The starting design was a helical minibinder of 65 residues, modelled against a DUF3617 domain-containing protein from Massilia.

Target sequence: MLAGACGMAAASPDDDKLRLLSCDMPSAAGRKEAVDWFNATAQILERDAGHRIAGPIRLGKACLQDVTVAGGFGLVMVQGDICNTRLEDFTDALAAAGTPLGTEAEASRPEVVLGMQGANRGYQVTRGRMDPRTGKFQPGATPYAFTCMAAEGGPQ

Starting design: MSEPYREFLRMILADPANIPEAVRRAKAALGLPEPEETLIREARDQYKRVKSFKGTSFFRRLLSG

A model of the two together, with the target as the first chain:
């Protein structure tokens, strides 16, 4: 394999997919594959032009299920149930893919367990999952959910 | 992020009662082709999503530009 800095420059395809689902940019080398994977895997939701991946997906050590992607008015949002048995397996996988989670200052938001903000995105782990029909956090299929949001132009 | 979307977010995060006016302004500024009623429905759905991040440093930075 002769990609420059050979094994060191090669991004894991699962890391690029996880970057995509954490509202980050996949590596330039893996972007097409990650986007093609998402388009082949996700189903278009009827009324809000968003996407859903119903079944569990494993990306590296991270497990997510019932992933939804929605956009509009300059933002994209991704949400999914964390299906790892141990939360730390999910957060380690995110950190390895470039999304370290810390204790964001969320004292006013008791549902938020972990969070972090980058220059162009926010992401958090919560107890329960936001129900988009009510805007309230509800118990989900798993104890924790992952949500991210990023600024992007236009609708998806 | 374009300034019309930034202003839209400022308006709806200040008060969701602003959603119809925020939509009218964004539709005009960006030339959005969808009917106003459709955009208002989508904006109400988007408000529910974005409010879970309300008060975070992400939104403070995003909206300060």
């Amino acid at each position: 394999m002769l990609a420059g800095a050979c094994g060191m420059a090669a991004a894991s395809p699962d890391d690029d997919k996880l970057r995509l689902l954490s509202c980050d940019m996949p590596s330039a080398a893996g972007r097409k594959e990650a986007v093609d994977w998402f388009n082949a895997t996700a189903q278009i939701l009827e009324r809000d032009a968003g996407h859903r991946i119903a079944g569990p997906i494993r990306l590296g050590k991270a497990c997510l299920q019932d992933v939804t992607v929605a956009g509009g008015f300059g933002l994209v949002m991704v949400q999914g149930d964390i299906c790892n048995t141990r939360l730390e397996d999910f957060t380690d996988a995110l950190a390895a893919a470039g999304t370290p989670l810390g204790t964001e200052a969320e004292a006013s938001r008791p549902e938020v367990v972990l969070g972090m903000q980058g220059a162009n995105r926010g992401y958090q782990v919560t107890r329960g999952r936001m129900d988009p029909r009510t805007g309230k956090f509800q118990p989900g299929a798993t104890p924790y959910a992952f949500t991210c949001m990023a600024a992007e132009g236009g609708p998806q | 992020m374009s300034e019309p979307y930034r202003e839209f977010l400022r308006m709806i995060l200040a008060d969701p009662a602003n959603i119809p006016e925020a939509v009218r302004r964004a539709k005009a500024a960006l030339g959005l082709p969808e009917p106003e009623e459709t955009l208002i429905r989508e904006a109400r759905d988007q408000y529910k999503r974005v409010k879970s991040f309300k008060g975070t440093s992400f939104f403070r930075r995003l909206l300060s530009g």

The binder's third and fourth helices lay across the target's strands, with binder F53 and F58 beside target M149. Its first and third helices met the target loop bearing F73, next to L75, and the third also reached the target loop around R133. All structures and binding effects described here came from computational prediction, not from measurement.

## Step 1: R49Y

R49Y was predicted to leave binding about the same and was not kept. In the third helix, arginine had rested against target A70, M77 and M130. Tyrosine retained both methionines and exchanged A70 for target Q79, P132 and T147. Touching more residues brought no clear advantage.

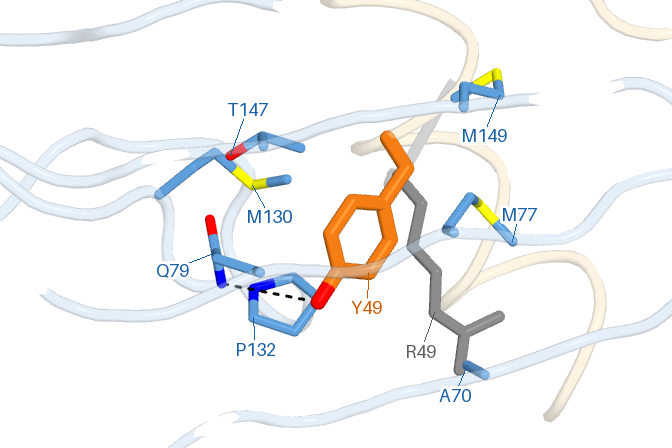
R49Y near target M77, M130 and P132, with the old side chain in gray, the new one in orange and target residues in blue. Dashes in these pictures mark polar contacts in a single prediction; only those that persist from model to model count as bonds in the text.

## Step 2: K48N

K48N was predicted to strengthen binding greatly, giving a new best design so far. This third-helix lysine had hydrogen-bonded to the backbone of target R133. Asparagine bonded to the backbone of target P132 instead and stayed against G135, while binder T56 gained a hydrogen bond to target Q117. A short, neutral amide may suit a loop carrying an arginine better than a long, positive side chain does.

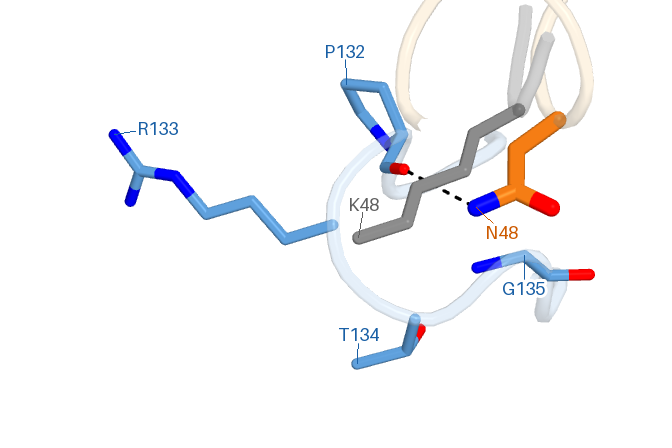
K48N beside target P132, R133 and G135.

## Step 3: F58L

Predicted binding weakened with F58L, so phenylalanine stayed. From the fourth helix, its ring had covered a broad target patch including Q117, N120, R121 and M149. Leucine made a backbone hydrogen bond to target Q117 but no longer reached G122 or A150, and binder T56 lost its hydrogen bond. The smaller side chain probably covered this surface less well.

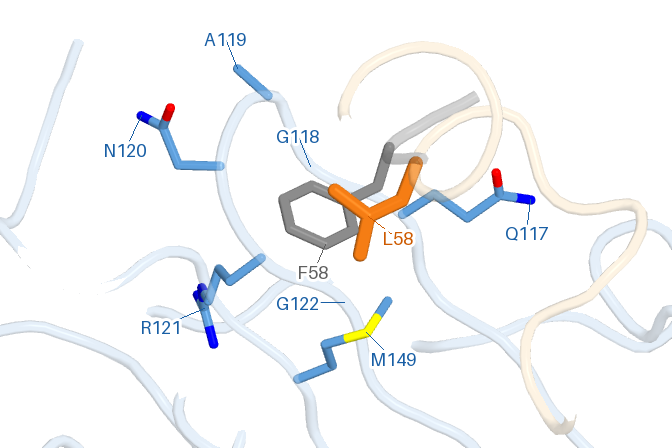
F58L among target Q117, N120, R121 and M149.

## Step 4: L62D

L62D was predicted to weaken binding sharply and was dropped. This fourth-helix leucine had only grazed target L75 and A151, and aspartate found no lasting partner, so direct contacts hardly explain so large an effect. A charge beside a nonpolar patch may have disturbed nearby packing, since binder M1 also left target G74 and L75.

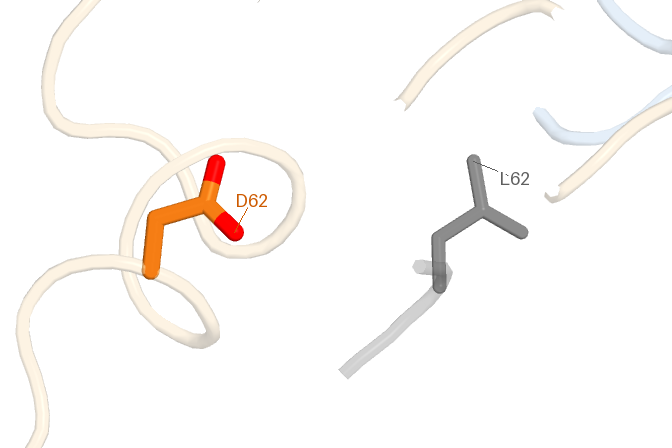
L62D, with the old binder overlaid on the new pose and no target residue near enough to draw.

## Step 5: F8R

With F8R, binding was predicted to weaken, and the mutation was set aside. Both side chains reached target F73 from the first helix, but binder L39 lost that ring and binder F59 lost target M149, although other contacts formed. An aromatic neighbour likely suits target F73 better than a charged one.

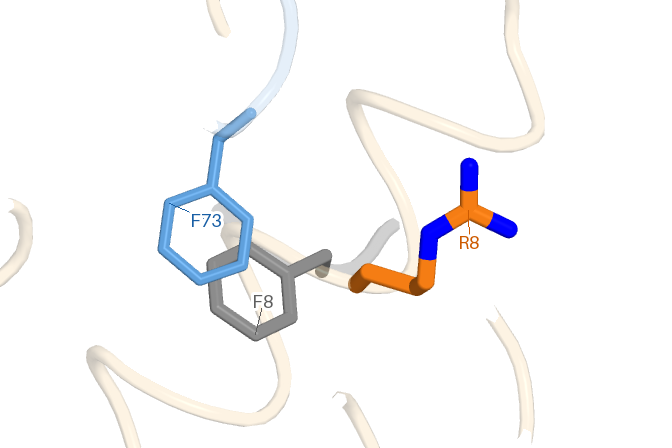
F8R next to target F73.

## Step 6: Q46E

A large predicted weakening of binding ruled out Q46E. In the third helix, glutamine had touched target F73 and hydrogen-bonded to the backbone of G72. The variant could not be placed reliably, so its contacts are unknown. Glutamate has a similar shape but cannot donate a hydrogen bond, and its charge may be poorly tolerated against the target backbone.

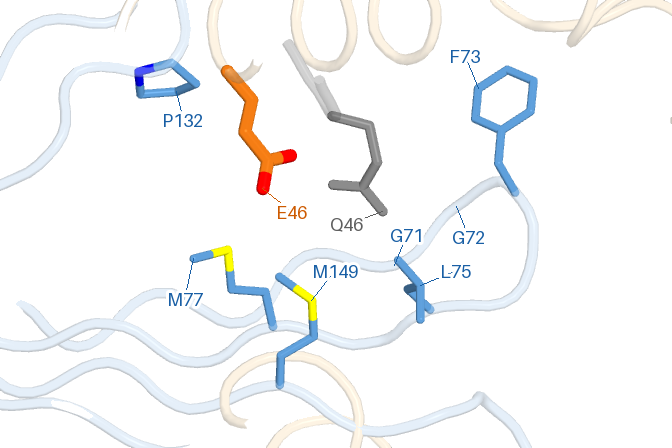
Q46E overlaid on the earlier design's pose, near target G72, F73 and M77.

## Step 7: K54H

K54H was predicted to weaken binding greatly and went no further. Lysine, in the loop between the third and fourth helices, had just brushed target S108. Histidine hydrogen-bonded to target Q117, but binder M1 and Y5 lost contact with target G74. The new bond may have come with a shift that loosened a distant part of the interface.

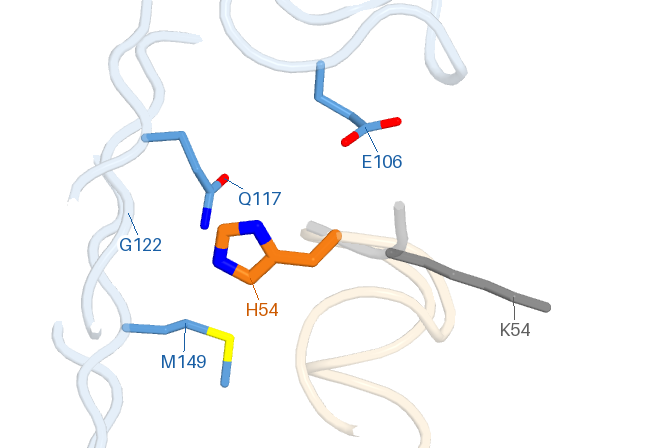
K54H near target E106, Q117 and M149.

## Step 8: S52M

Predicted binding strengthened with S52M, which joined K48N in the best design so far. Near the end of the third helix, serine had hydrogen-bonded to target Q124 through both side chain and backbone. Methionine kept the backbone bond, added another to target S108, and lay against M130, F137 and T147. That largely nonpolar packing apparently outweighed the lost hydroxyl.

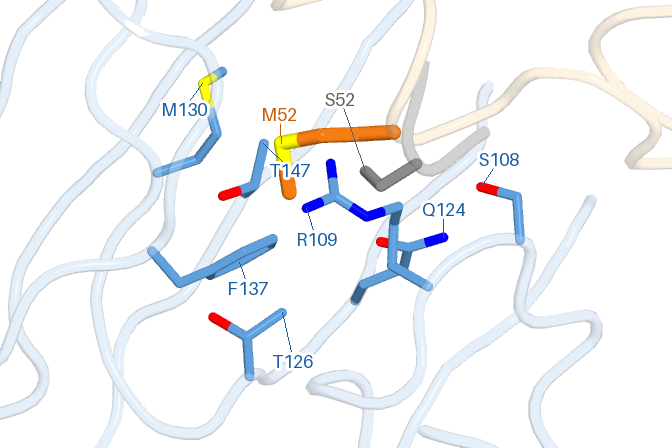
S52M among target Q124, M130, F137 and T147.

## Step 9: L9I

L9I was predicted to weaken binding substantially, and leucine was retained. Both isomers touched target L75 from the first helix, so that contact does not explain the result. Elsewhere, despite some gains, binder Y5, R49 and F59 lost target G74, M130 and M149, respectively. Isoleucine branches closer to the backbone, which may have altered how the helices sat.

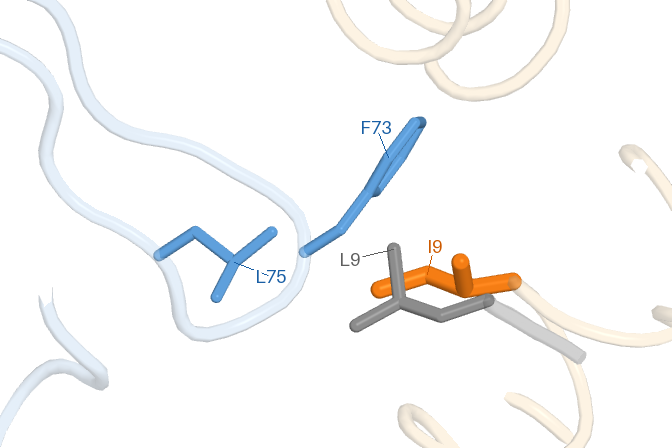
L9I beside target F73 and L75.

## Step 10: F59M

F59M made little difference to predicted binding and was not adopted. The fourth-helix phenylalanine had leaned on target L75 and M149, whereas methionine only skimmed M149. Those ring contacts seem to have contributed little.

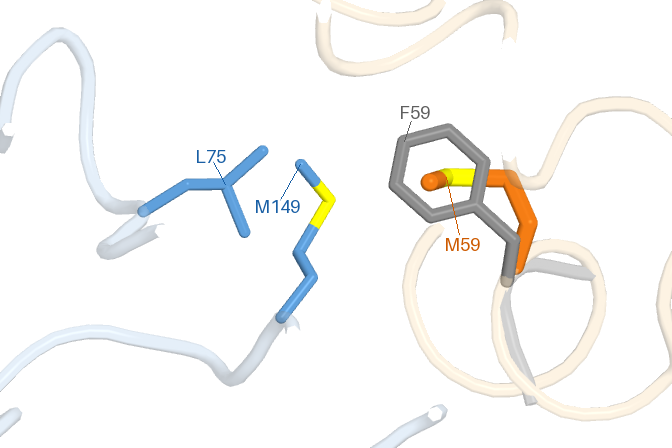
F59M near target L75 and M149.

## Step 11: L9N

Binding was predicted to weaken greatly with L9N, which was discarded. Asparagine gave up leucine's contact with target L75 to touch F73 and hydrogen-bond to its backbone, while binder A43 lost that ring. Together with L9I, this suggests that the position depends on both leucine's shape and its nonpolar character.

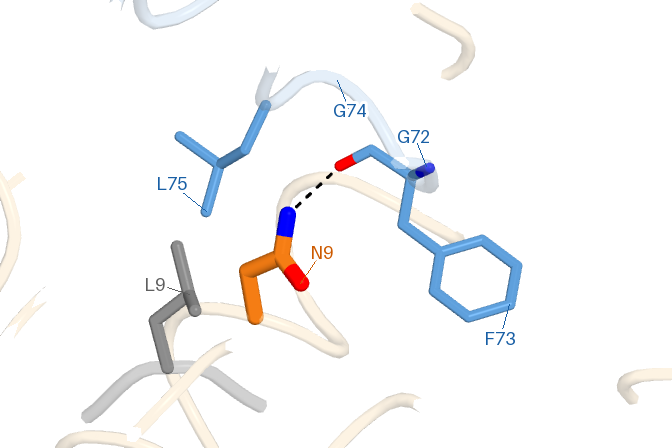
L9N alongside target F73, G74 and L75.

## Step 12: F53I

F53I was predicted to weaken binding severely and was rejected. At the end of the third helix, phenylalanine had spanned two target strands, G122 to Q124 and T147 to M149. No dependable binding arrangement emerged for the variant. A short, branched side chain presumably could not replace a flat ring on this surface.

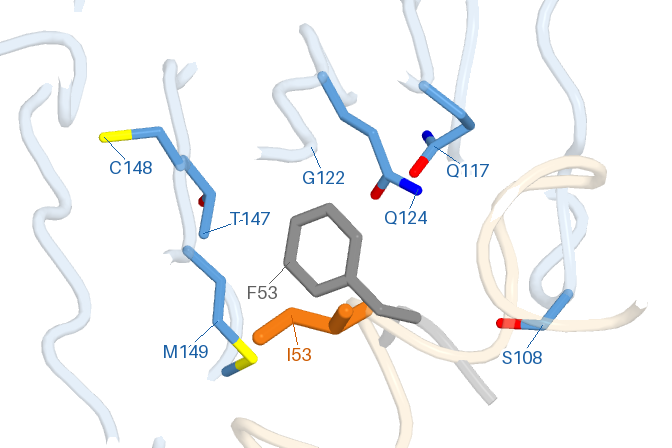
F53I overlaid on the earlier design's pose, near target G122, Q124, T147 and M149.

## Step 13: V50Y

V50Y weakened predicted binding, so valine remained. Valine had touched target M149 from the third helix. Tyrosine also reached target L75 and hydrogen-bonded to the backbone of G72, but binder Q46 lost its own bond there and its contact with target F73. The larger residue appears to have competed with its neighbour.

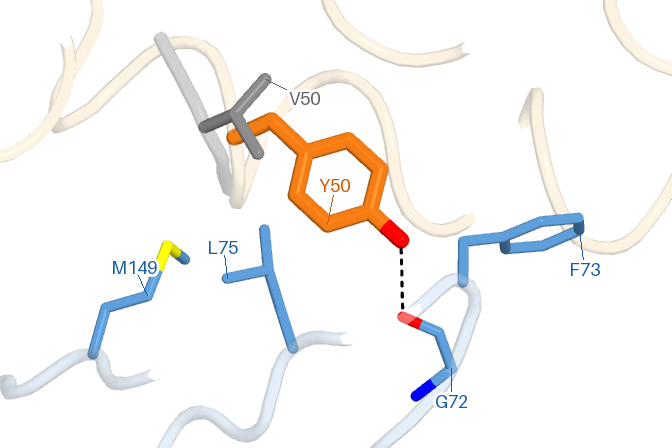
V50Y among target G72, L75 and M149.

## Step 14: Q46W

Q46W was predicted to strengthen binding and was carried forward with K48N/S52M. Tryptophan gave up glutamine's hydrogen bond to target G72 but spread over target A70 to F73 and L75 to M77. Binder T56 also lost its bond to target Q117. Glycines leave backbone exposed for a broad ring to lie on, and this packing probably repaid both losses. Alongside Q46E, the result suggests a site that welcomes nonpolar surface and resists negative charge.

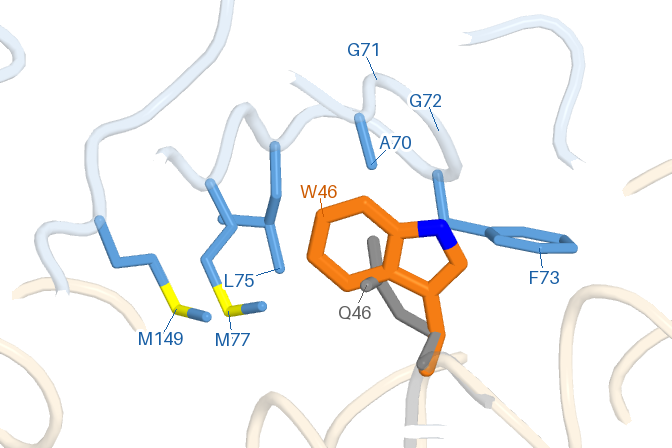
Q46W against target G71, G72, F73, L75 and M77.

## Step 15: A43K

The prediction for A43K was much weaker binding, and alanine was kept. Both residues touched target F73 from the third helix, but with lysine present, binder W46 lost that ring and binder R49 lost target M130. A long, charged side chain may have crowded a spot that suited a methyl group.

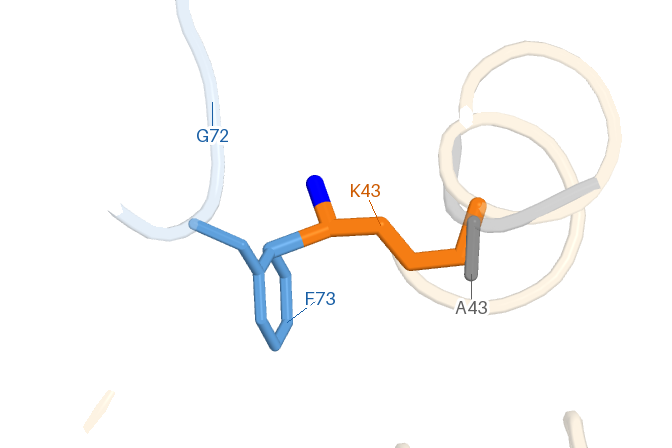
A43K beside target G72 and F73.

## Step 16: D45L

Predicted binding held roughly steady with D45L, which was not taken up. The third-helix aspartate had formed a salt bridge with target R47 while sitting near the like charge of target D48. Leucine touched D48 and retained contact with target P132 and R133. Removing an attraction and a repulsion together may have left the balance unchanged.

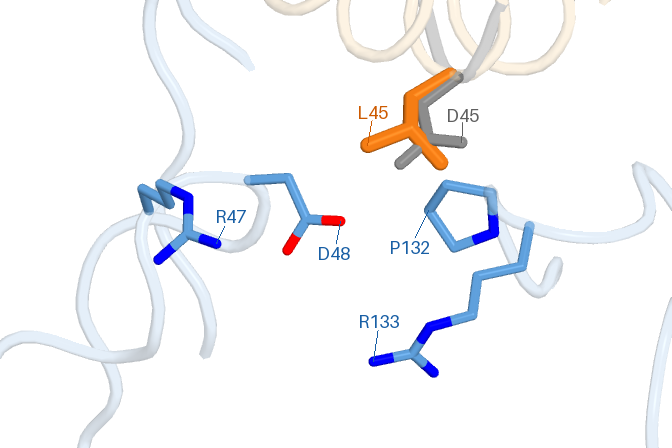
D45L among target R47, D48, P132 and R133.

## Step 17: F53W

F53W was predicted to bind about as well as the best design so far, which stayed in place. Tryptophan covered the same target residues as phenylalanine, although binder V50 lost target M149. Given the F53I result, a flat aromatic face seems to matter here, with no clear reward for enlarging it.

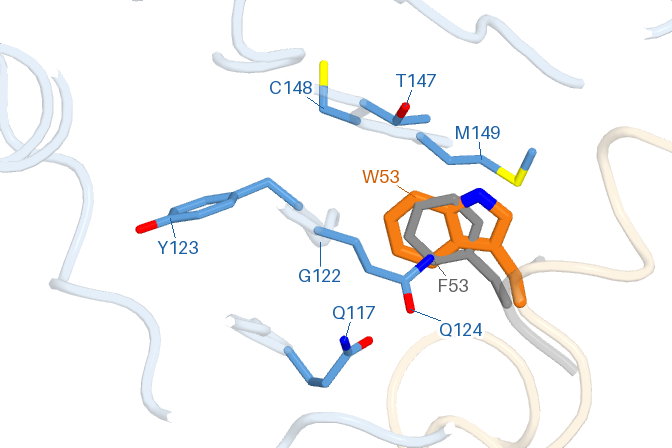
F53W over target G122, Y123, Q124 and M149.

## Step 18: S57T

S57T left predicted binding essentially unchanged, and serine stayed. In the fourth helix, serine had hydrogen-bonded to target E106, whereas threonine made only glancing contact with target Q117. Binder R61 also lost its bond to the backbone of target G118. Such bonds may be worth little when water can replace them.

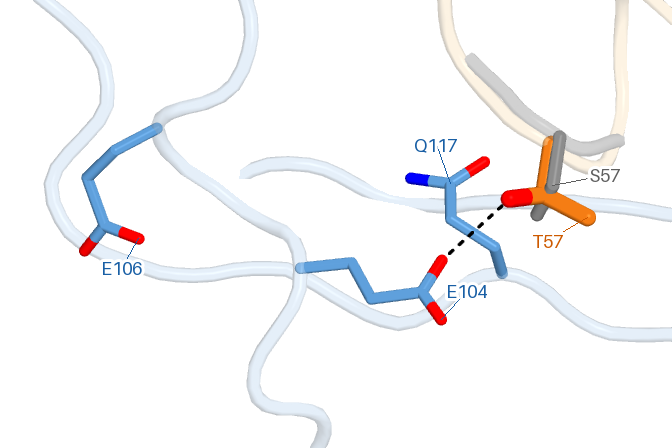
S57T near target E104, E106 and Q117.

## Step 19: L9I

L9I, now in a design containing W46, was predicted to weaken binding and was left out. Contact with target L75 again survived, while binder D45 lost target P132. The penalty was smaller than in step 9, and the contacts offer no clear cause.

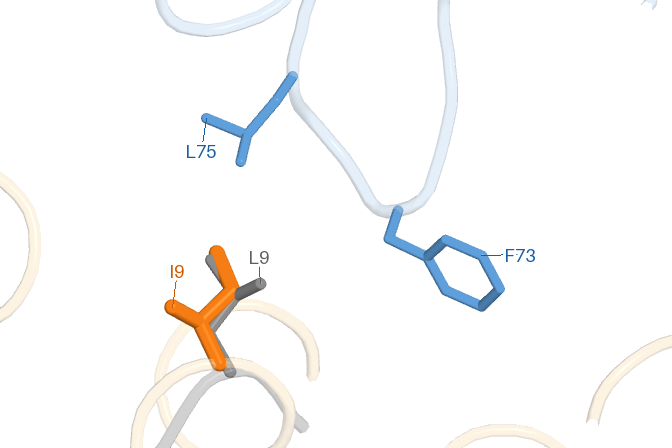
L9I in the W46 design, beside target F73 and L75.

## The final design and what the target favors

The best design overall carried K48N/S52M/Q46W and was predicted to bind far more strongly than the start, with a confidently modelled interface.

Final design: MSEPYREFLRMILADPANIPEAVRRAKAALGLPEPEETLIREARDWYNRVKMFKGTSFFRRLLSG

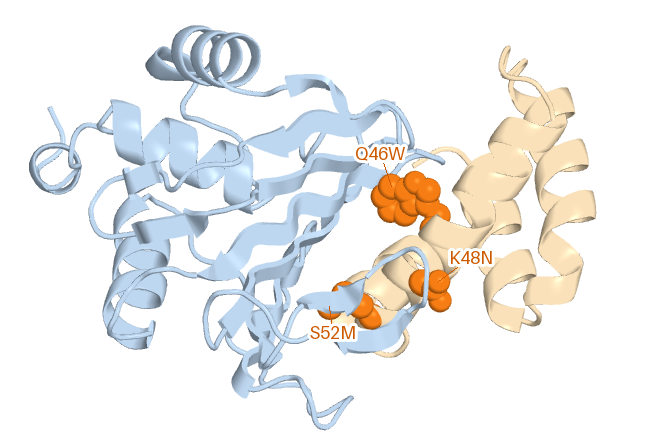
The final complex, with the target in pale blue, the binder in pale orange and the K48N/S52M/Q46W side chains as orange spheres.

The predictions favor a binder that lays aromatic rings on the target's strands and adjoining loops: tryptophan at binder position 46 over target A70 to M77, phenylalanine or tryptophan at 53, and phenylalanine at 58, the latter two beside target M149. They also favor methionine at binder position 52, reaching target M130 and F137, and asparagine at 48, bonding to the backbone of target P132. Around target F73 and L75, they prefer the binder's nonpolar F8, L9 and small A43.

Binder positions 45, 49, 57 and 59 each tolerated the one alternative tried. The predictions argue against positive charge at 8 or 43, negative charge at 46 or 62, smaller aliphatic residues at 53 or 58, and even isoleucine at 9. They also disfavor asparagine at 9, tyrosine at 50 and histidine at 54, each of which added a hydrogen bond while packing was lost elsewhere.